The surface that this binder covers is largely helical, a mixture of exposed hydrophobic side chains and polar groups available for hydrogen bonding. It belongs to an HTH marR-type domain-containing protein from Bacillales. The binder is a nanobody of 121 residues, numbered sequentially rather than by an antibody scheme. All structures and changes in binding described here are computed, not measured.

Target sequence: MRRAAASENLNPTEFSILEVLFLNGKQTIHQVGESILVSSGSMTYTIDKLENRGLIYRSACPDDRRAIHLDLTELGKKQMEKIMPKHQALTSYVLGSLKNDEAERLVEMLNRVKNRAEN

Starting binder sequence: EVQLVESGGGLVQPGRSLTLSCAASGFTFSGADMTWYRQAPGKQRELVAFIGQERTFYADSVKGRFTISRDNAKNSIYLQMNSLRPEDTALYYCAARLRNLFLGWLSLDYWGQGTQVTVSS

Here is the predicted structure of the unmutated complex.
């Protein structure tokens, strides 16, 4: 993740926002914020930087005036098309040492922690 | 338990086609990002094709020749491989990546056992 982000002059938060939009499409700022685990204080600053670089844009949500959509520009799409195959392979290599049952148990344990934190 | 079972590999002549299948069980398939990887002897594993909810993408070496698709009703993904070359010879793996909010920065993959594709005259 950091190596792929560094080669395109992106910090981890910038990359995470671009990744979510690339993989999942247009989403509200709230939805993107829920998808990444970073400081909430850096979200607005990071979005402004990416928009100023011409990689993403904001648009109003026609069905909800309180919501702002984020989406990739064409430049953002082209940049992510170059990065993503290597990034996916690298993260798969790093985490691919777990057997399927080990990965399943880890997810179960983390979900138990998550459920207690949310109650 | 999560299971991924690949099939459809075999020995084929250069220029021919194969279709690989991967049947999945033990998780909510429609929410998973699915990937085909391959590994040739003595080489590192490489991504071949990715399919999520909104996007597909391919390794440069297979663009225009391979097509990934998914059928959520059958919990399966497919890889149509056309114009096969000897350098496509590899063990092909299906992988599933599940995302959730708590693990947003930590993605875990589930793997199949692989199916062998050999392209030789």
């Amino acid at each position: 993740m950091r190596r792929a982000a560094a080669s395109e002059n992106l910090n981890p938060t910038e990359f995470s926002i671009l990744e979510v939009l690339f993989l999942n499409g247009k989403q509200t700022i709230h939805q993107v914020g829920e998808s990444i685990l970073v400081s909430s204080g850096s979200m607005t600053y990071t979005i402004d930087k990416l928009e100023n670089r011409g990689l993403i844009y904001r648009s109003a949500c026609p069905d909800d005036r309180r919501a702002i959509h984020l989406d990739l520009t064409e430049l953002g799409k082209k940049q992510m098309e170059k990065i993503m195959p290597k990034h996916q392979a690298l993260t798969s290599y790093v985490l691919g040492s777990l057997k399927n049952d080990e990965a399943e148990r880890l997810v179960e344990m983390l979900n138990r922690v998550k459920n207690r934190a949310e109650n | 338990e999560v299971q991924l079972v690949e099939s459809g590999g075999g020995l084929v002549q250069p220029g021919r086609s194969l279709t690989l299948s991967c049947a999945a069980s033990g998780f909510t398939f429609s929410g998973a990002d699915m990937t085909w990887y391959r590994q040739a002897p003595g080489k590192q594993r490489e991504l071949v094709a990715f399919i999520g909810q909104e996007r597909t993408f391919y390794a440069d070496s297979v663009k225009g020749r391979f097509t990934i698709s998914r059928d959520n009703a059958k919990n399966s993904i497919y890889l149509q491989m056309n114009s096969l070359r000897p350098e496509d010879t590899a063990l092909y793996y299906c992988a599933a990546r599940l995302r959730n909010l708590f693990l947003g920065w930590l993605s875990l993959d589930y793997w199949g056992q692989g199916t062998q594709v050999t392209v030789s005259s």

In the starting design, which serves as the first lead, the binder's CDR2 lies against target Phe22, Leu23, Met84 and Pro85. Framework residues meet target Gln88 and Ser92. From CDR3, Arg97 hydrogen-bonds to target Gln88 and Thr91, while hydrophobic side chains cover parts of the target between Leu95 and Lys114.

The first mutant combines F57L, R97N and D109Y, and predicted affinity goes down. In the current lead, binder Phe57 rests against target Phe22, Met84, Pro85 and Gln88, whereas Asp109 only grazes the surface. Shortening both Phe57 and the hydrogen-bonding Arg97 could be costly, but the mutant cannot be placed reliably on the target, so the cause is uncertain. The lead is kept.

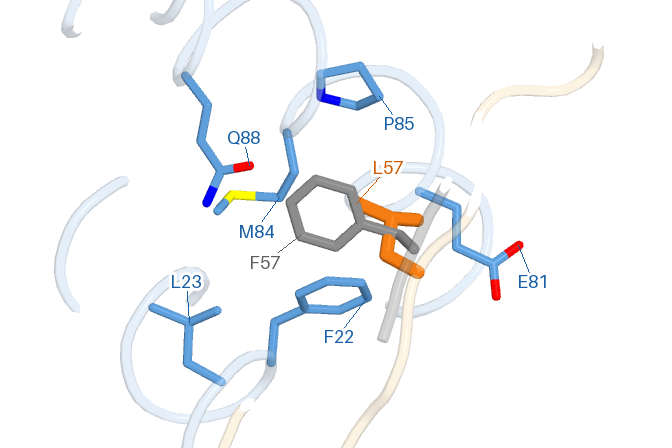
F57L near target Phe22, Met84, Pro85 and Gln88, with the old side chain gray, the new one orange and target residues blue. The close-ups each come from a single predicted structure, whose polar contacts are dashed; only those that persist from model to model count as bonds in the text.

Binding after R55K, G104N and D109Q is predicted to be weaker. Binder Arg55 hydrogen-bonds to the backbone of target Phe22, an interaction that lysine may not reproduce. Gly104 and Asp109 make little contact, although replacing a glycine can restrict a loop. No dependable model of the complex emerges to separate these possibilities, and the mutations are dropped.

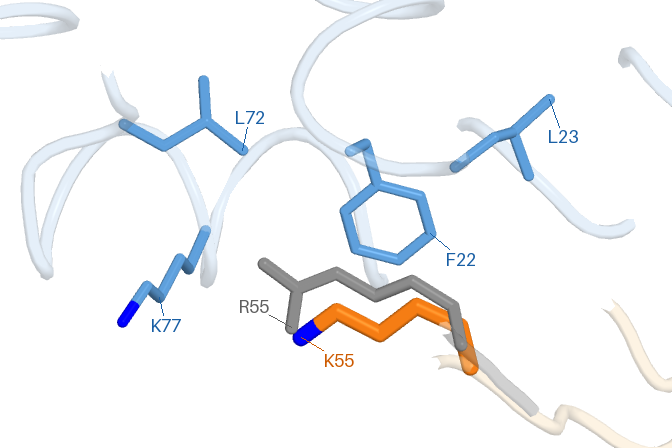
R55K beside target Phe22, Leu23, Leu72 and Lys77.

D109E alone is expected to make the binder neither appreciably tighter nor looser than the current lead. With an extra methylene group, Glu109 reaches target Ser92 and forms a hydrogen bond. However, binder Phe57 and Arg97 lose their respective packing and hydrogen bond with target Gln88, which may offset the gain. The lead retains aspartate.

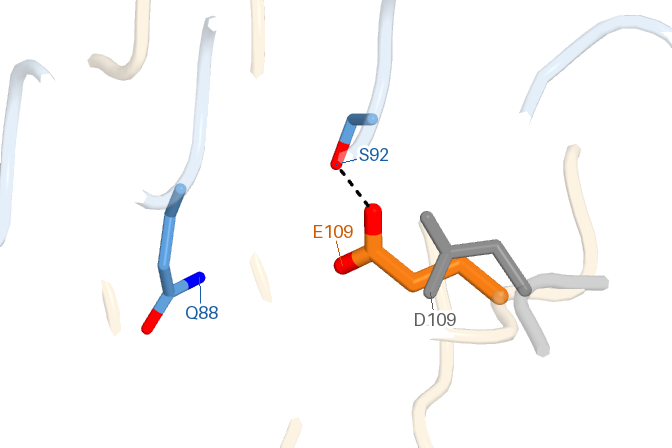
D109E with target Gln88 and Ser92.

After S107F, D109A and Y110Q, the computed affinity for the target is lower. Binder Ser107 and Asp109 are marginal to the interface, but Tyr110 lies against target Asn100, Ala103 and Glu104. Loss of that ring is a plausible cause, though three simultaneous mutations and an uncertain binding orientation allow no firm assignment. The starting design remains the lead.

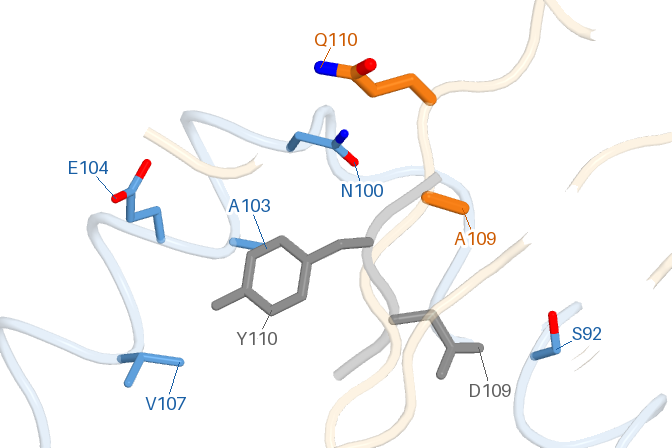
Y110Q and D109A, with the mutant laid onto the earlier pose, near target Ser92, Asn100, Ala103 and Glu104.

The mutant bearing E54V, W105M and D109E is predicted to engage the target far more strongly than the current lead does. Binder Val54 keeps the glutamate's contact with target Asn24 and extends it to Gly25. Where Trp105 has no consistent partner, the flexible Met105 settles against target Pro12 and Phe15. Glu109 again bonds to target Ser92, and binder Thr35 and Tyr37 gain hydrogen bonds to target Gln88.

Since D109E alone is about neutral, the gain probably involves one or both of the other mutations, perhaps through better nonpolar packing. All three are carried forward in the new lead.

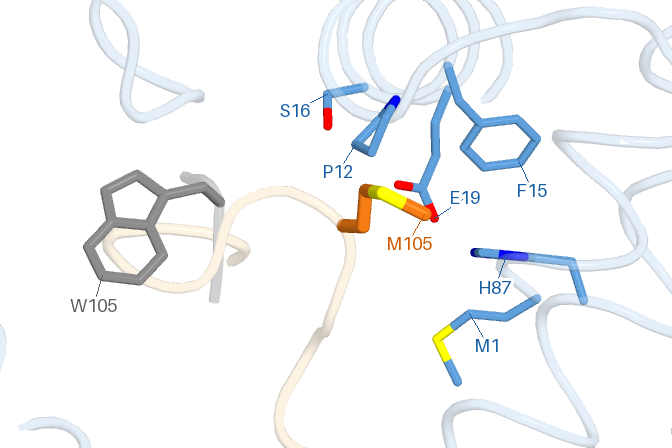
W105M, with the old binder laid onto the new pose, near target Pro12, Phe15, Glu19 and His87.

Carrying L101Q, the nanobody is predicted to bind more weakly than the current lead. Leu101 only brushes the target, and Gln101 actually makes closer contact with target Lys114. Elsewhere, though, binder Thr35 and Tyr37 lose their hydrogen bonds to target Gln88, and binder Leu106 leaves target Thr91. These losses may outweigh the local gain, and leucine stays.

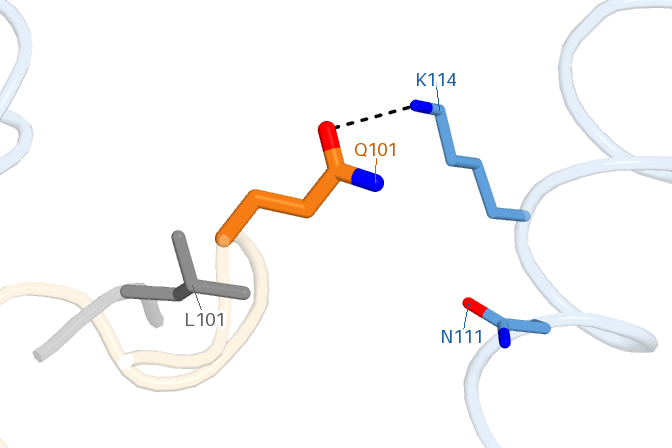
L101Q beside target Asn111 and Lys114.

With Y58W, predicted affinity goes up. Local contacts do not explain this, because either ring merely skims target Pro85. The effect may be indirect, with the larger ring helping to position neighbouring residues. Binder Arg55 gains a hydrogen bond to the backbone of target Leu21, Arg99 gains one to target Asn24, and Val2 meets target Glu104. This mutant becomes the current lead.

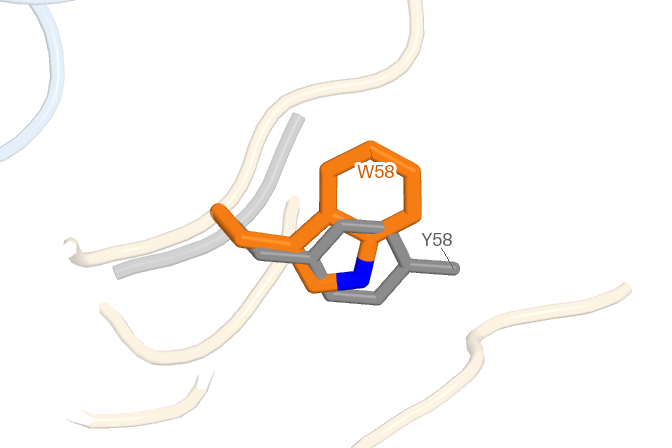
Y58W, with no target residue close enough to be drawn.

Modelled binding after R55H, F102W and G104D is weaker. His55 touches target Phe22 and Lys77 but lacks arginine's hydrogen bonds to the target backbone. Trp102 adds contact with target Val113, while Asp104 brings a negative charge close to target Glu19. The missing bonds and the charge repulsion are both reasonable explanations, and the lead is unchanged.

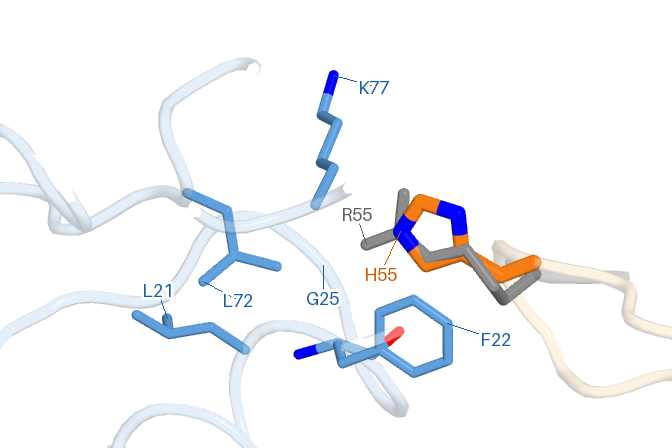
R55H among target Leu21, Phe22, Gly25, Leu72 and Lys77.

Y110Q, now on its own, is expected to make a looser binder. Gln110 hydrogen-bonds to the backbone of target Asn100 but no longer covers target Ala103 and Glu104, and binder Val2 also loses contact with Glu104. A new hydrogen bond apparently cannot replace the broad face of the ring, so tyrosine is retained.

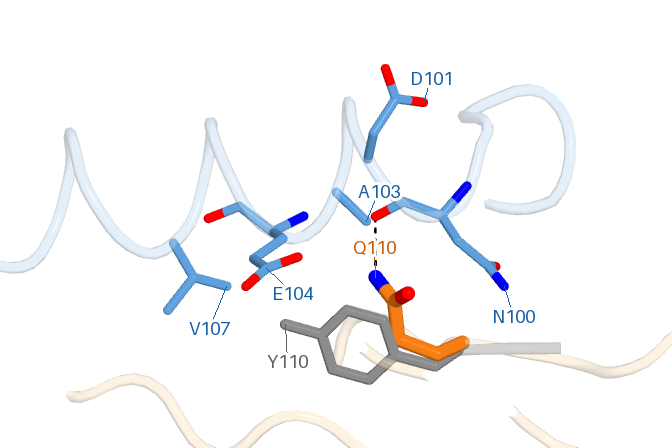
Y110Q near target Asn100, Ala103, Glu104 and Val107.

After T35D, F57Y and F102V, predicted affinity is much lower. The binder shifts on the target. Asp35 lacks threonine's hydrogen bond to target Gln88, and Tyr57 keeps target Pro85 but loses Phe22 and Met84, perhaps because a hydroxyl suits that nonpolar patch poorly. Val102 still reaches target Lys114 and adds Leu110. No single mutation can be blamed, and none is kept.

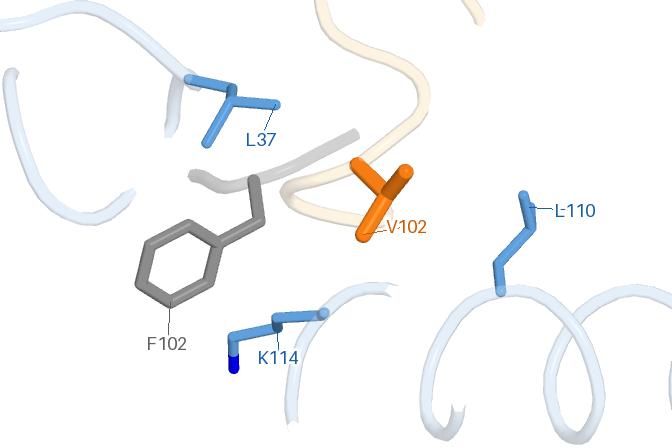
F102V, with the old binder laid onto the new pose, near target Leu37, Leu110 and Lys114.

The E109T mutant is computed to engage the target less strongly than the current lead. The short, branched threonine loses the hydrogen bond to target Ser92, and contacts around target Gln88 rearrange. Because aspartate and glutamate perform alike in the starting design, the loss may reflect charge or branching as much as that bond. Glu109 stays.

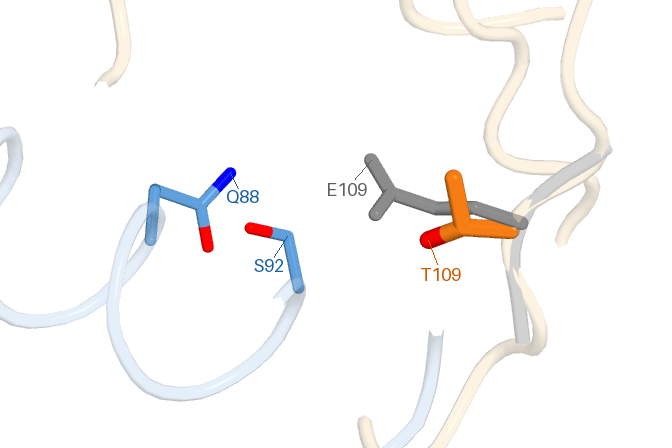
E109T with target Gln88 and Ser92.

Carrying W58A, the nanobody is predicted to be a far weaker binder. Although Trp58 scarcely meets the target and Ala58 makes no steady contact, the whole binder moves. Tyr37 loses its hydrogen bond to target Gln88, and Arg55 its bond to the backbone of target Leu21. This suggests that bulk at position 58 supports the binding geometry, and the lead keeps tryptophan.

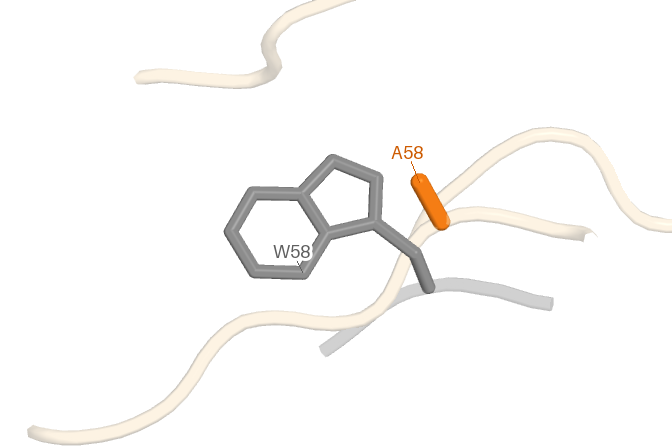
W58A, with no target residue near enough to appear.

With R97I, predicted affinity falls sharply. Binder Arg97 lies against target Gln88, which the shorter isoleucine hardly reaches. The binder changes position, and its Thr35 and Tyr37 lose their hydrogen bonds to the same glutamine. A long polar side chain seems to help organize this region, so the mutation is rejected.

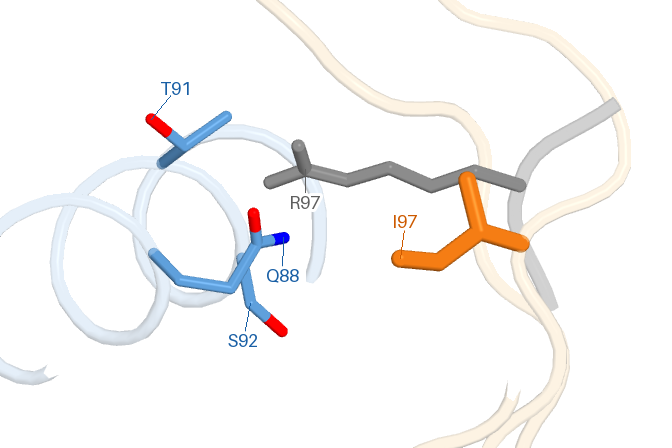
R97I beside target Gln88, Thr91 and Ser92.

Binding after Q53D, W58Y and F102I is modelled as much weaker. Neither side chain at binder position 53 contacts the target consistently, and Ile102 keeps target Lys114 while adding Leu110. Tyr58 reverses an earlier favorable mutation, and the bond from Arg55 to the backbone of target Leu21 disappears. That reversal probably contributes, but local contacts do not explain the size of the loss. The lead stands.

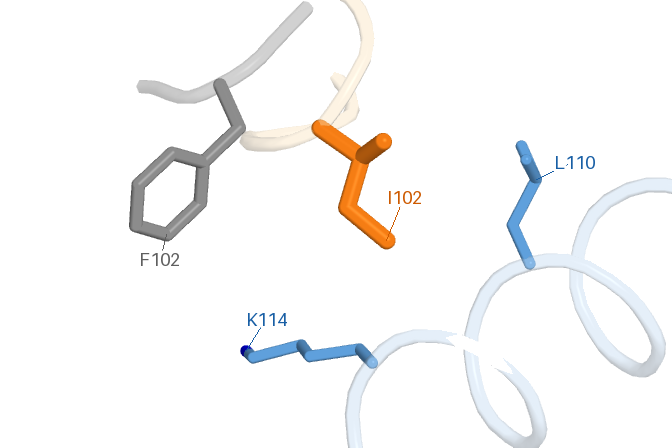
F102I, with the old binder laid onto the new pose, near target Leu110 and Lys114.

L108V is expected to make a tighter binder than the current lead. Leucine contacts target Leu106 and Val107, whereas valine sits against target Ala103 and Val107. The smaller side chain may let the binder seat more comfortably along the helices. Binder Arg97 now reaches target Leu95, and Tyr37 bonds to target Ser92 and the backbone of Gln88, although the bonds from Thr35 and Tyr37 to that glutamine's side chain are lost. The mutant becomes the lead.

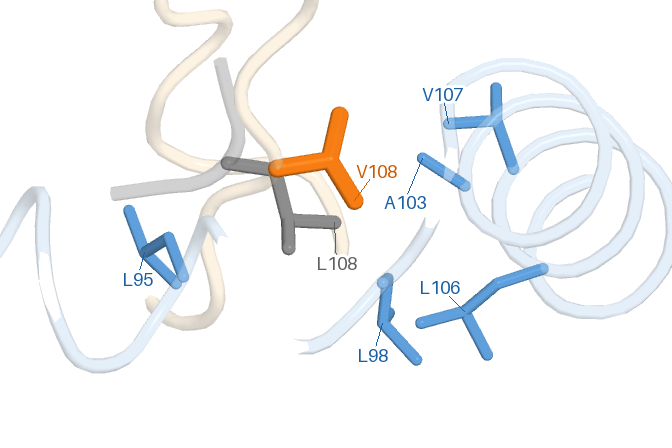
L108V among target Leu95, Ala103, Leu106 and Val107.

After R97I in this new background, computed affinity is again far lower. Here Arg97 hydrogen-bonds to target Thr91 and the backbone of Gln88, and lies against both residues and Leu95. Isoleucine has neither the reach nor the side-chain donors for this role, and only grazes Gln88. Arginine is retained.

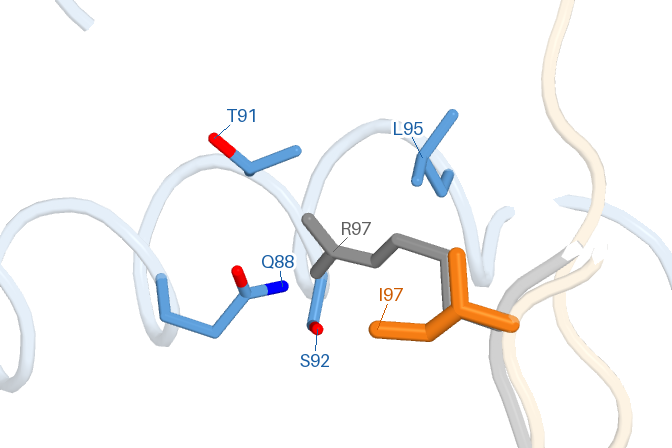
R97I with target Gln88, Thr91, Ser92 and Leu95.

The mutant combining W58Y, M105L and S107N is predicted to engage the target far less strongly than the current lead. The mutated sites offer little explanation: Leu105 touches target Leu37, as Met105 now does, and positions 58 and 107 remain peripheral. Binder Leu101 and Phe102 lose contact with target Val107 and Leu110, respectively, which suggests an indirect effect on CDR3. These mutations are discarded.

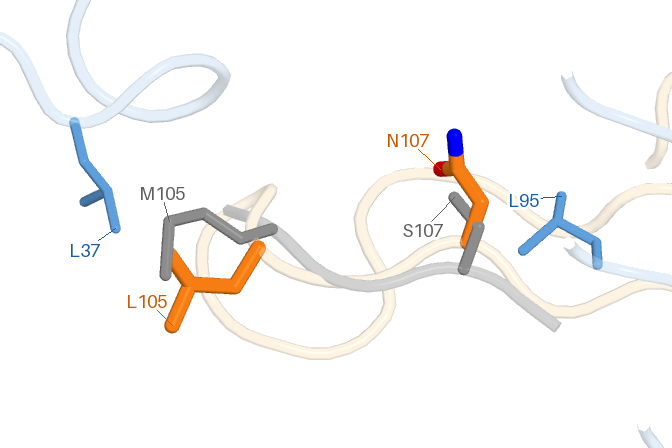
M105L and S107N near target Leu37 and Leu95.

The best design overall is therefore the lead carrying E54V, Y58W, W105M, L108V and D109E. Its interface is modelled with confidence, and it is predicted to bind far more strongly than the starting design.

Final binder sequence: EVQLVESGGGLVQPGRSLTLSCAASGFTFSGADMTWYRQAPGKQRELVAFIGQVRTFWADSVKGRFTISRDNAKNSIYLQMNSLRPEDTALYYCAARLRNLFLGMLSVEYWGQGTQVTVSS

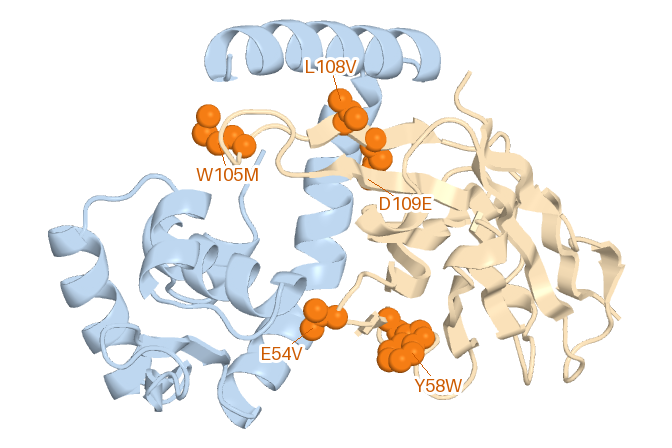
The whole final complex, with the target pale blue, the binder pale orange and side chains that differ from the start as orange spheres.

The predictions favor a binder with a polar center flanked by nonpolar packing. At the center, the target helix bearing Gln88, Thr91 and Ser92 is met by binder Arg97, Tyr37 and an acidic residue at 109. On one side, binder Tyr110 and the compact Val108 cover the target from Asn100 to Val107, with Phe102 farther along. On the other, binder Arg55 bonds to the backbone of target Leu21 and Phe22, and Phe57 covers target Phe22, Met84 and Pro85. Trp58 is favored despite making almost no contact. The evidence for Val54, Arg55, Phe57, Phe102 and Met105 is less direct, since those positions change only alongside others.

The predictions argue most strongly against replacing Arg97 with a short hydrophobic side chain or removing the ring at 58. They also disfavor glutamine at 101 or 110, threonine at 109 and, more tentatively, a negative charge at binder position 104 near target Glu19. An added contact or hydrogen bond is not sufficient in itself, and each mutation has to be judged by its predicted effect across the whole interface.